Mutations in a helical minibinder against a hemerythrin-like protein

The binder covered a mostly helical surface of a hemerythrin-like domain-containing protein from a Nitrospiraceae bacterium, where nonpolar, polar and acidic side chains lay beside a short loop. All structures and binding effects described here were computed estimates and would need confirmation by experiment.

Target sequence: MAENRPSNVFSAPMDITHRIREGHEQILATFYGYRVSPPDSRQALVGQILHQLASHLEMVENLAFHKLRKSESGGTKLTEAIVHEHEEIKAMILNLQQFEGDDDQAFDEAFEQMMKSVRALFISEKQDLLRLIDHSLDPYPSTK

Starting binder sequence: FEREVRAMLEVFRDLAREIIEAARGGSEEEREEAVRNLVQLIRISAILFRRVIRRHERELRRRR

Modelled complex:
């Protein structure tokens, strides 16, 4: 008996969409935990948020952007705009990871601004990116 | 102070463990990704510890 199994698993587009939604839920839950936590838990949560966010962005880039760039959607204005939003958030993360000086207020303001931008990114990911991923698969029934 | 530092150490240890486990038995690419993720974690943890330690040092100076 041959052990050749065709690679027709349904995981690619639905799996990507599910992982993106799970990432949103996980990160937003940690944002809430940060806001309600006592002061001696806050810096630990800052670290957790930055790690979770960096992991989410990398996952989206590896799974969605790579695929979109190979499709006919690659290079479109919408695809480029989504990539640009990701690069903006990555720059904010790097700034916080390399933050110099003892200005606690400046750090906290940059972190709060990053969280605002992340919320806007997650809206863009839900509204635009998930639709592009679904569109890259043919949903048409083969009725002919 | 000690409570805050302990909380940070526990969270960062758990995150590092997660990164290492993601690379267990993995390809060269997965191992390189884990190294990059660990470097990032170390950088942010250093900044956060510095903030906490310097805040504590300022507090001690005010009490003297």
């Amino acid at each position: 008996m041959a052990e050749n199994r065709p690679s027709n698993v349904f995981s690619a587009p639905m799996d990507i969409t599910h992982r993106i939604r799970e990432g949103h839920e996980q990160i937003l839950a940690t944002f809430y935990g940060y806001r309600v936590s006592p002061p001696d838990s806050r810096q630990a949560l800052v670290g957790q948020i930055l790690h979770q966010l960096a992991s989410h962005l990398e996952m989206v880039e590896n799974l969605a952007f790579h695929k979109l760039r190979k499709s006919e959607s690659g290079g479109t204005k919408l695809t480029e705009a989504i990539v640009h939003e990701h690069e903006e958030i990555k720059a904010m993360i790097l700034n916080l990871q390399q933050f110099e000086g003892d200005d606690d207020q400046a750090f906290d303001e940059a972190f709060e601004q990053m969280m605002k931008s992340v919320r806007a990114l997650f809206i863009s990911e839900k509204q635009d990116l998930l639709r592009l991923i679904d569109h890259s698969l043919d949903p048409y029934p083969s009725t002919k | 102070f000690e409570r805050e530092v302990r909380a940070m150490l526990e969270v960062f240890r758990d995150l590092a463990r997660e990164i290492i486990e993601a690379a267990r038995g993995g390809s060269e690419e997965e191992r390189e990704e884990a190294v990059r993720n660990l470097v990032q974690l170390i950088r942010i943890s250093a900044i956060l510890f510095r903030r906490v330690i310097r805040r504590h040092e300022r507090e001690l100076r005010r009490r003297r």

The 64-residue binder met the target with two helices. Each step mutated the parent sequence, meaning the best design up to that point, and was compared with it.

Step 1. M8->Q and R51->D, when placed in the parent sequence, shifted predicted binding very unfavorably. On helix 1, binder M8 had rested against target Q43 and A44. On helix 2, R51 had formed salt bridges with target D104 and D108, hydrogen-bonded to Q43 and lain against F107. The variant could not be placed reliably and was dropped. Repulsion between acids was plausible, although the mutations were not separated.

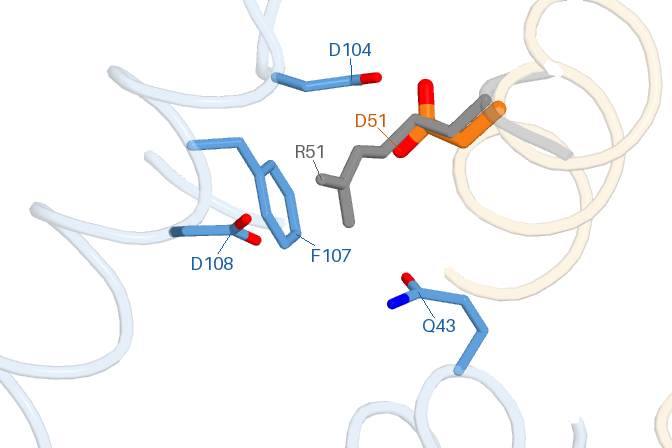
R51->D overlaid on the parent's pose, with the old side chain gray, the new one orange and target Q43, D104, F107 and D108 blue. In every panel, a dashed line is a polar contact in that particular model; the discussion ignores those that don't recur across predictions.

Step 2. The predicted binding verdict on Q40->S with R43->D, both in helix 2, was a worsening. Binder Q40 had packed against target Q97, which the shorter serine scarcely reached, while position 43 only grazed the target before and after. Lost packing or added negative charge may have contributed, and neither mutation was kept.

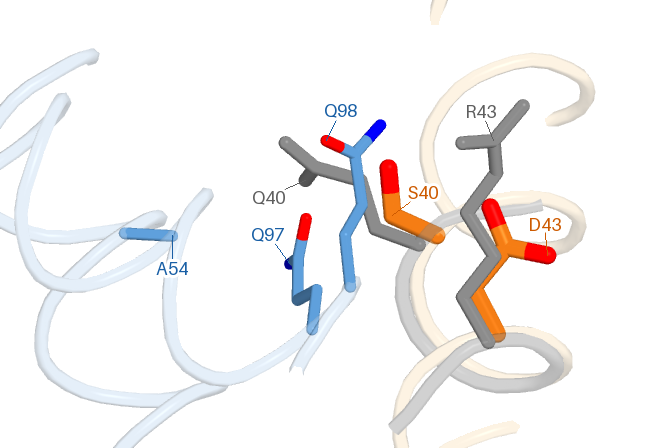
Q40->S and R43->D with target A54, Q97 and Q98.

Step 3. Following A7->N in helix 1, modelled binding was enhanced. The alanine had only brushed target D40 and A44, whereas asparagine hydrogen-bonded to the D40 backbone and to S41. Its small amide appeared well suited to these polar groups, and the mutation was carried forward.

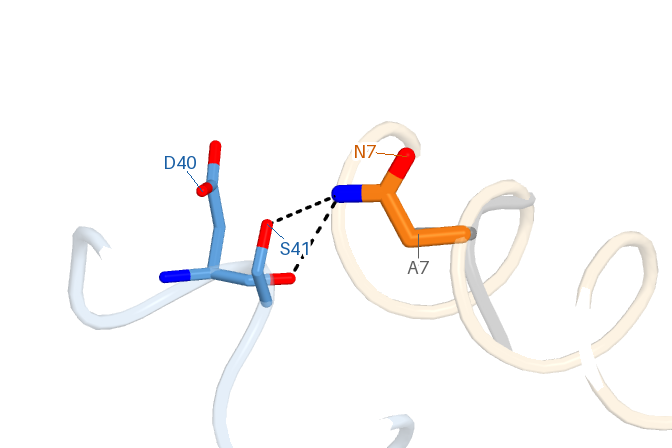
A7->N with target D40 and S41.

Step 4. When it came to I44->H with R54->E in helix 2, predicted binding got much worse. Binder I44 had sat against target G47, L50 and Q97, and R54 had paired with target D102. No dependable complex emerged, and the pair was discarded. A polar ring at a packing site and an acid facing an acid were both possible causes.

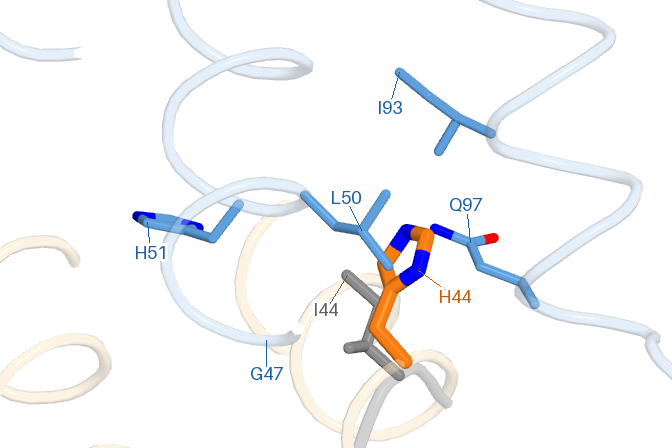
I44->H overlaid on the parent's pose, with target G47, L50, H51, I93 and Q97.

Step 5. With D14->R and R50->K made, the binder was expected to bind better. In helix 1, D14 had lacked a stable contact, but the longer arginine hydrogen-bonded to target Q48. Position 50 in helix 2 made no lasting contact with either side chain. The contacts suggested a role for R14 without isolating it, and both mutations entered the parent sequence.

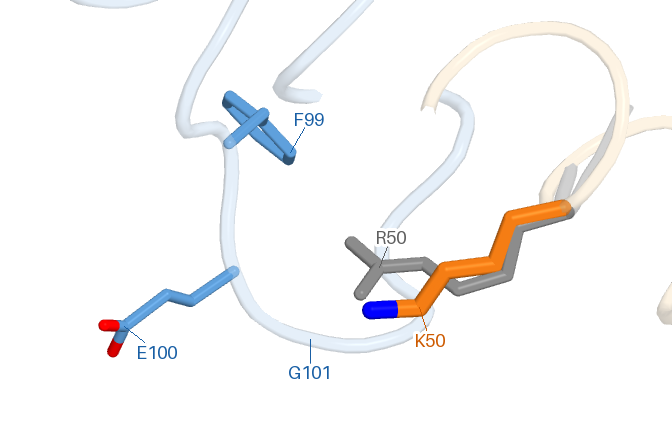
R50->K with target F99, E100 and G101.

Step 6. L48->V and V52->L, introduced together in helix 2, shifted computed binding sharply for the worse. Binder L48 had touched target V46 and F107, but valine met G47 instead, and position 52 lost target Q43. Binder N7 also lost its hydrogen bonds, and E4 approached the like-charged target D40. The altered shapes seemed to unsettle both helices, and the parent sequence was retained.

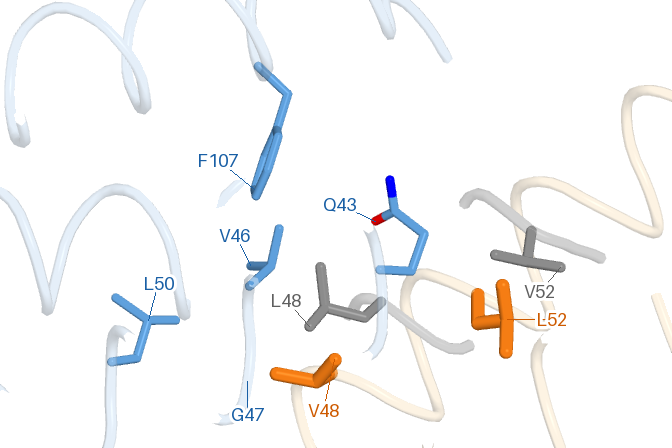
L48->V and V52->L with target Q43, V46, G47, L50 and F107.

Step 7. For Q40->H with R51->E, the verdict was greatly worsened predicted binding. Binder Q40 had contacted target Q97, and R51 had bridged to target D104 and D108. The variant had no trustworthy placement and was set aside. As in step 1, an acid at position 51 was suspect, though a second mutation again clouded the reading.

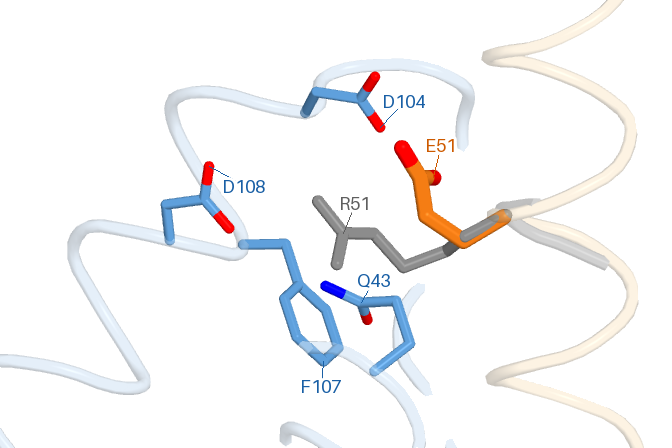
R51->E overlaid on the parent's pose, with target Q43, D104, F107 and D108.

Step 8. Following M8->I, predicted binding was reduced. Isoleucine still lay against target Q43 and A44, but packing changed elsewhere, with binder I47 replacing L48 against target F107. The branched side chain may have fitted less easily than flexible methionine, although the local contacts did not explain the loss. M8 was kept.

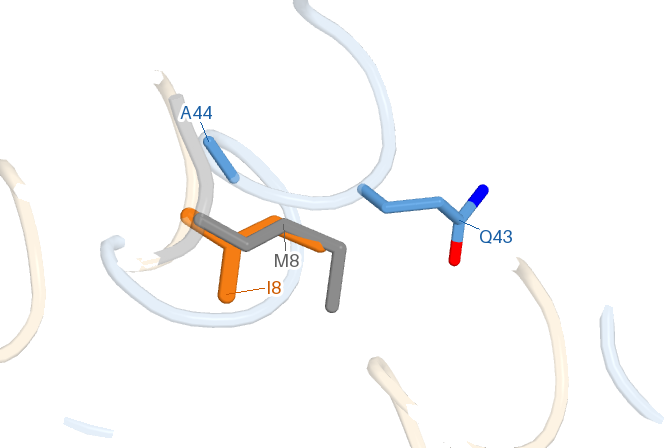
M8->I with target Q43 and A44.

Step 9. As for N37->Q in helix 2, modelled binding stayed about where it was. Asparagine had skimmed target E58, and glutamine skimmed S55 instead. Neither amide engaged the target firmly, which probably explained the indifference, and the parent sequence stood.

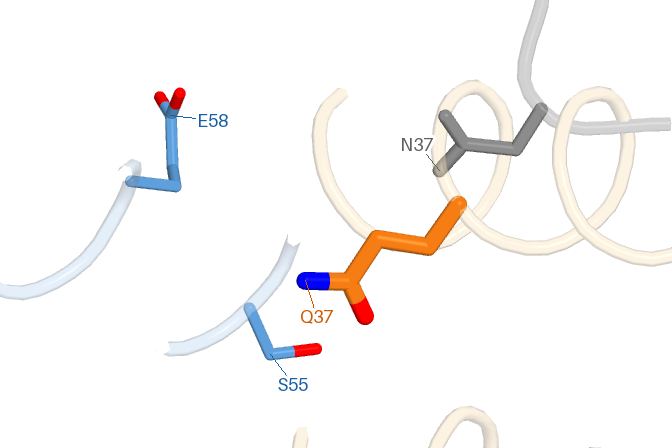
N37->Q with target S55 and E58.

Step 10. With R51->K made, the binder was expected to bind worse. Lysine kept the salt bridge to target D108 and still touched D104 and F107, but lost the bridge to D104 and the hydrogen bond to Q43. Positive charge alone apparently could not replace arginine's broad guanidinium group, which can engage several partners at once. Arginine was retained.

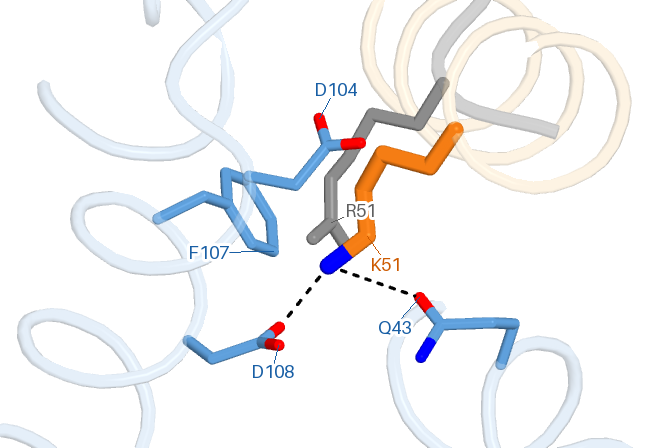
R51->K with target Q43, D104, F107 and D108.

Step 11. E33->A, when placed in helix 2 of the parent sequence, left predicted binding essentially unchanged. The glutamate had lain against the like-charged target E58, which alanine hardly reached. Relief of repulsion may have been offset by lost packing, and the mutation was not adopted.

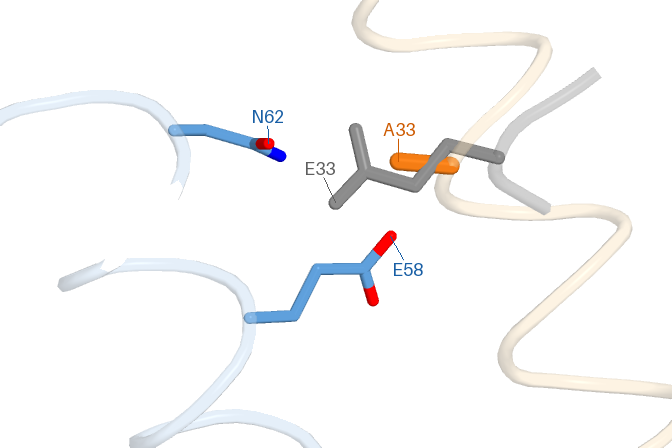
E33->A with target E58 and N62.

Step 12. The computed binding verdict on I44->Y with R51->Q was a severe worsening. A bulky ring replaced the isoleucine against target G47, L50 and Q97, and a neutral amide replaced the arginine paired with D104 and D108. No reliable binding geometry was found. Either crowding or lost charge could have been responsible, and both mutations were dropped.

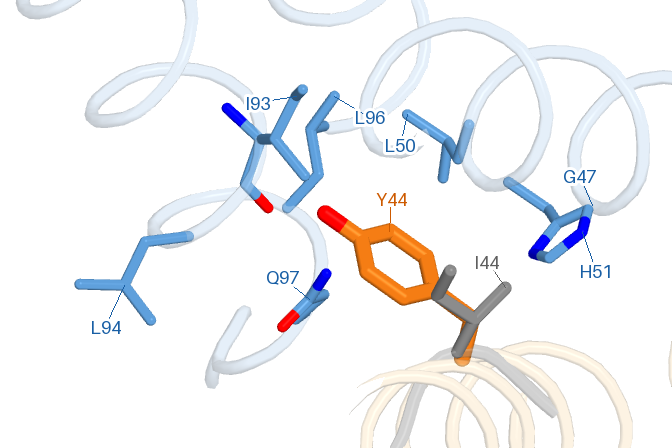
I44->Y overlaid on the parent's pose, with target residues including G47, L50, H51 and Q97.

Step 13. Following V11->K in helix 1, predicted binding was greatly reduced. Lysine preserved the contact with target A44 and added a hydrogen bond to Q48. However, binder R3 lost its salt bridge with target D40, and N7 lost its bond to that residue's backbone. The long, charged side chain may have displaced the start of the helix. V11 stayed.

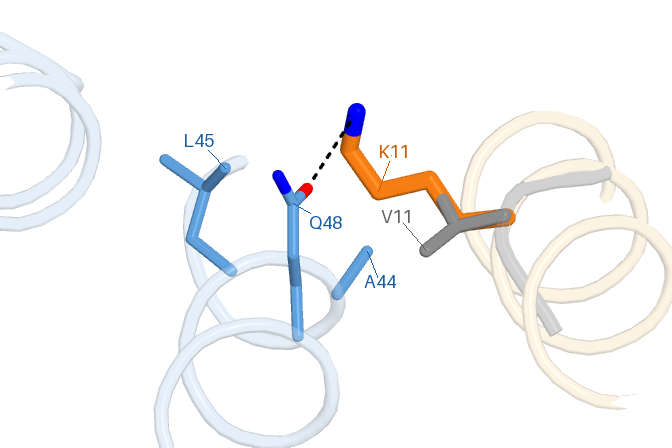
V11->K with target A44, L45 and Q48.

Step 14. In the case of R54->F, modelled binding got far worse. The salt bridge to target D102 gave way to packing against G101 in the same loop. Binder K50 gained a bridge to target E100, but N7 and F12 lost contacts with target S41 and G47, respectively. This acidic loop seemed to prefer a positive partner at position 54, and arginine was kept.

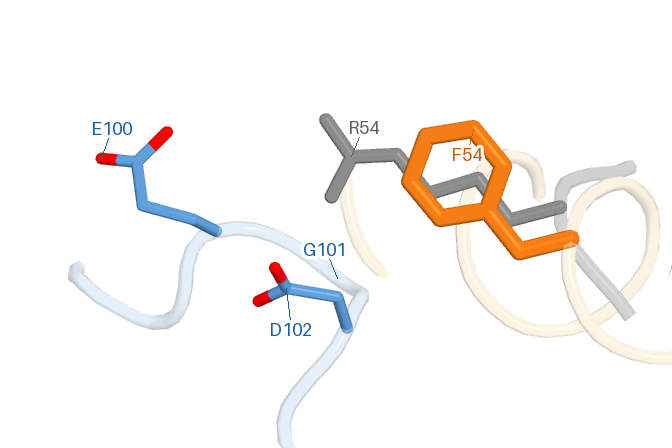
R54->F with target E100, G101 and D102.

Step 15. With R51->E made alone, the binder was expected to bind far worse. Glutamate replaced the partner of target D104 and D108, and the variant could not be positioned with confidence. This charge reversal was thus sufficient for a loss like that in step 7, probably through repulsion and broken salt bridges. It was not retained.

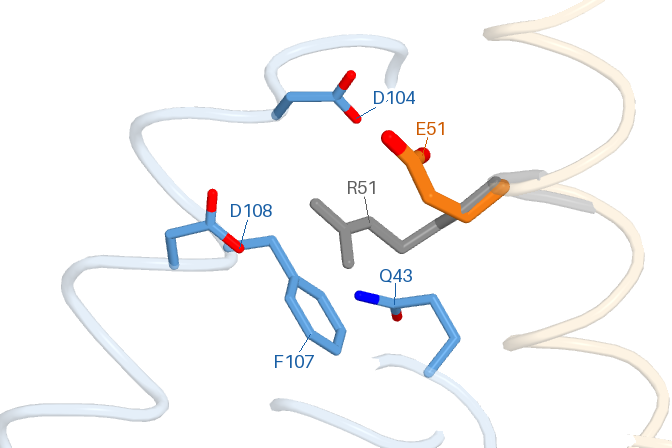
R51->E overlaid on the parent's pose, beside target Q43, D104, F107 and D108.

Step 16. I47->A, when placed in helix 2, shifted predicted binding favorably. Alanine still touched target Q97. Elsewhere, binder V11, Q40 and L41 gained packing against target Q48, A54 and H51, respectively, while binder E33 and L48 lost theirs against E58 and F107. The smaller side chain may have let the helices settle differently, and it was carried forward.

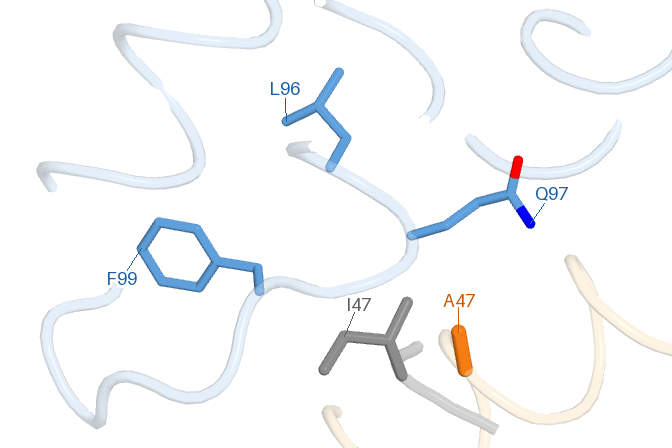
I47->A with target L96, Q97 and F99.

Step 17. For I44->F, the verdict was much weaker predicted binding. The ring kept target L50, H51 and Q97 and reached A54 and I93, but lost G47. In helix 1, binder F12 also left target G47, and L15 and I19 left H51. The extra bulk probably pushed that helix away, and isoleucine was retained.

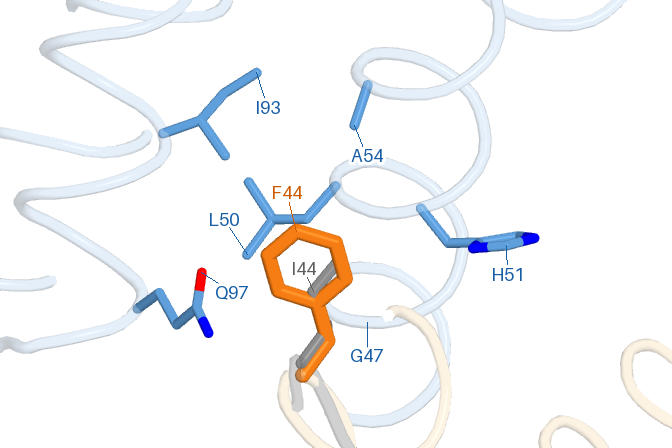
I44->F with target G47, L50, H51, A54, I93 and Q97.

The best design came from step 16 and combined A7->N, D14->R, I47->A and R50->K. It was predicted to bind far better than the starting design, with a confidently modelled interface.

Final binder sequence: FEREVRNMLEVFRRLAREIIEAARGGSEEEREEAVRNLVQLIRISAALFKRVIRRHERELRRRR

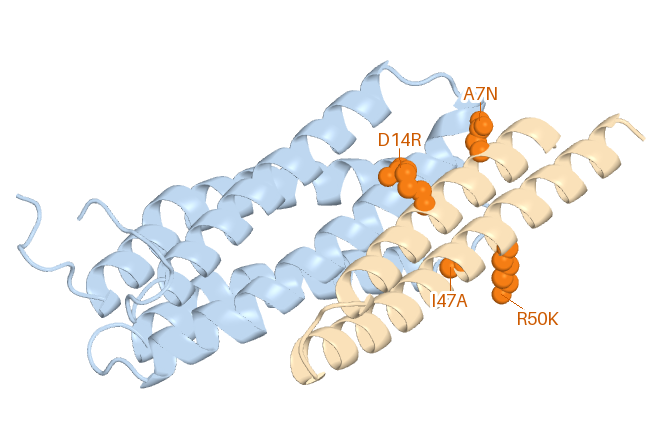
The final complex, with the target pale blue, the binder pale orange and side chains that differ from the start as orange spheres.

Overall, the predictions favored a closely fitted nonpolar core flanked by polar and charged contacts. Binder M8, V11, F12, L15, I19, L41, I44, L48 and V52 covered the target helix from Q43 to H51. Among the side chains tried, methionine was preferred at 8, valine at 11, isoleucine at 44 and a small alanine at nearby 47. On the acidic flank, the predictions favored arginine at 51, against target D104 and F107, and at 54, against D102. On helix 1, they favored asparagine at 7 for hydrogen bonds to target D40 and S41. Binder R14 reached target Q48, although its benefit was seen only together with K50. The changes to avoid were replacing R51, even with lysine, removing the positive charge at 54, putting a ring at 44 or lysine at 11, and exchanging the leucine and valine at 48 and 52.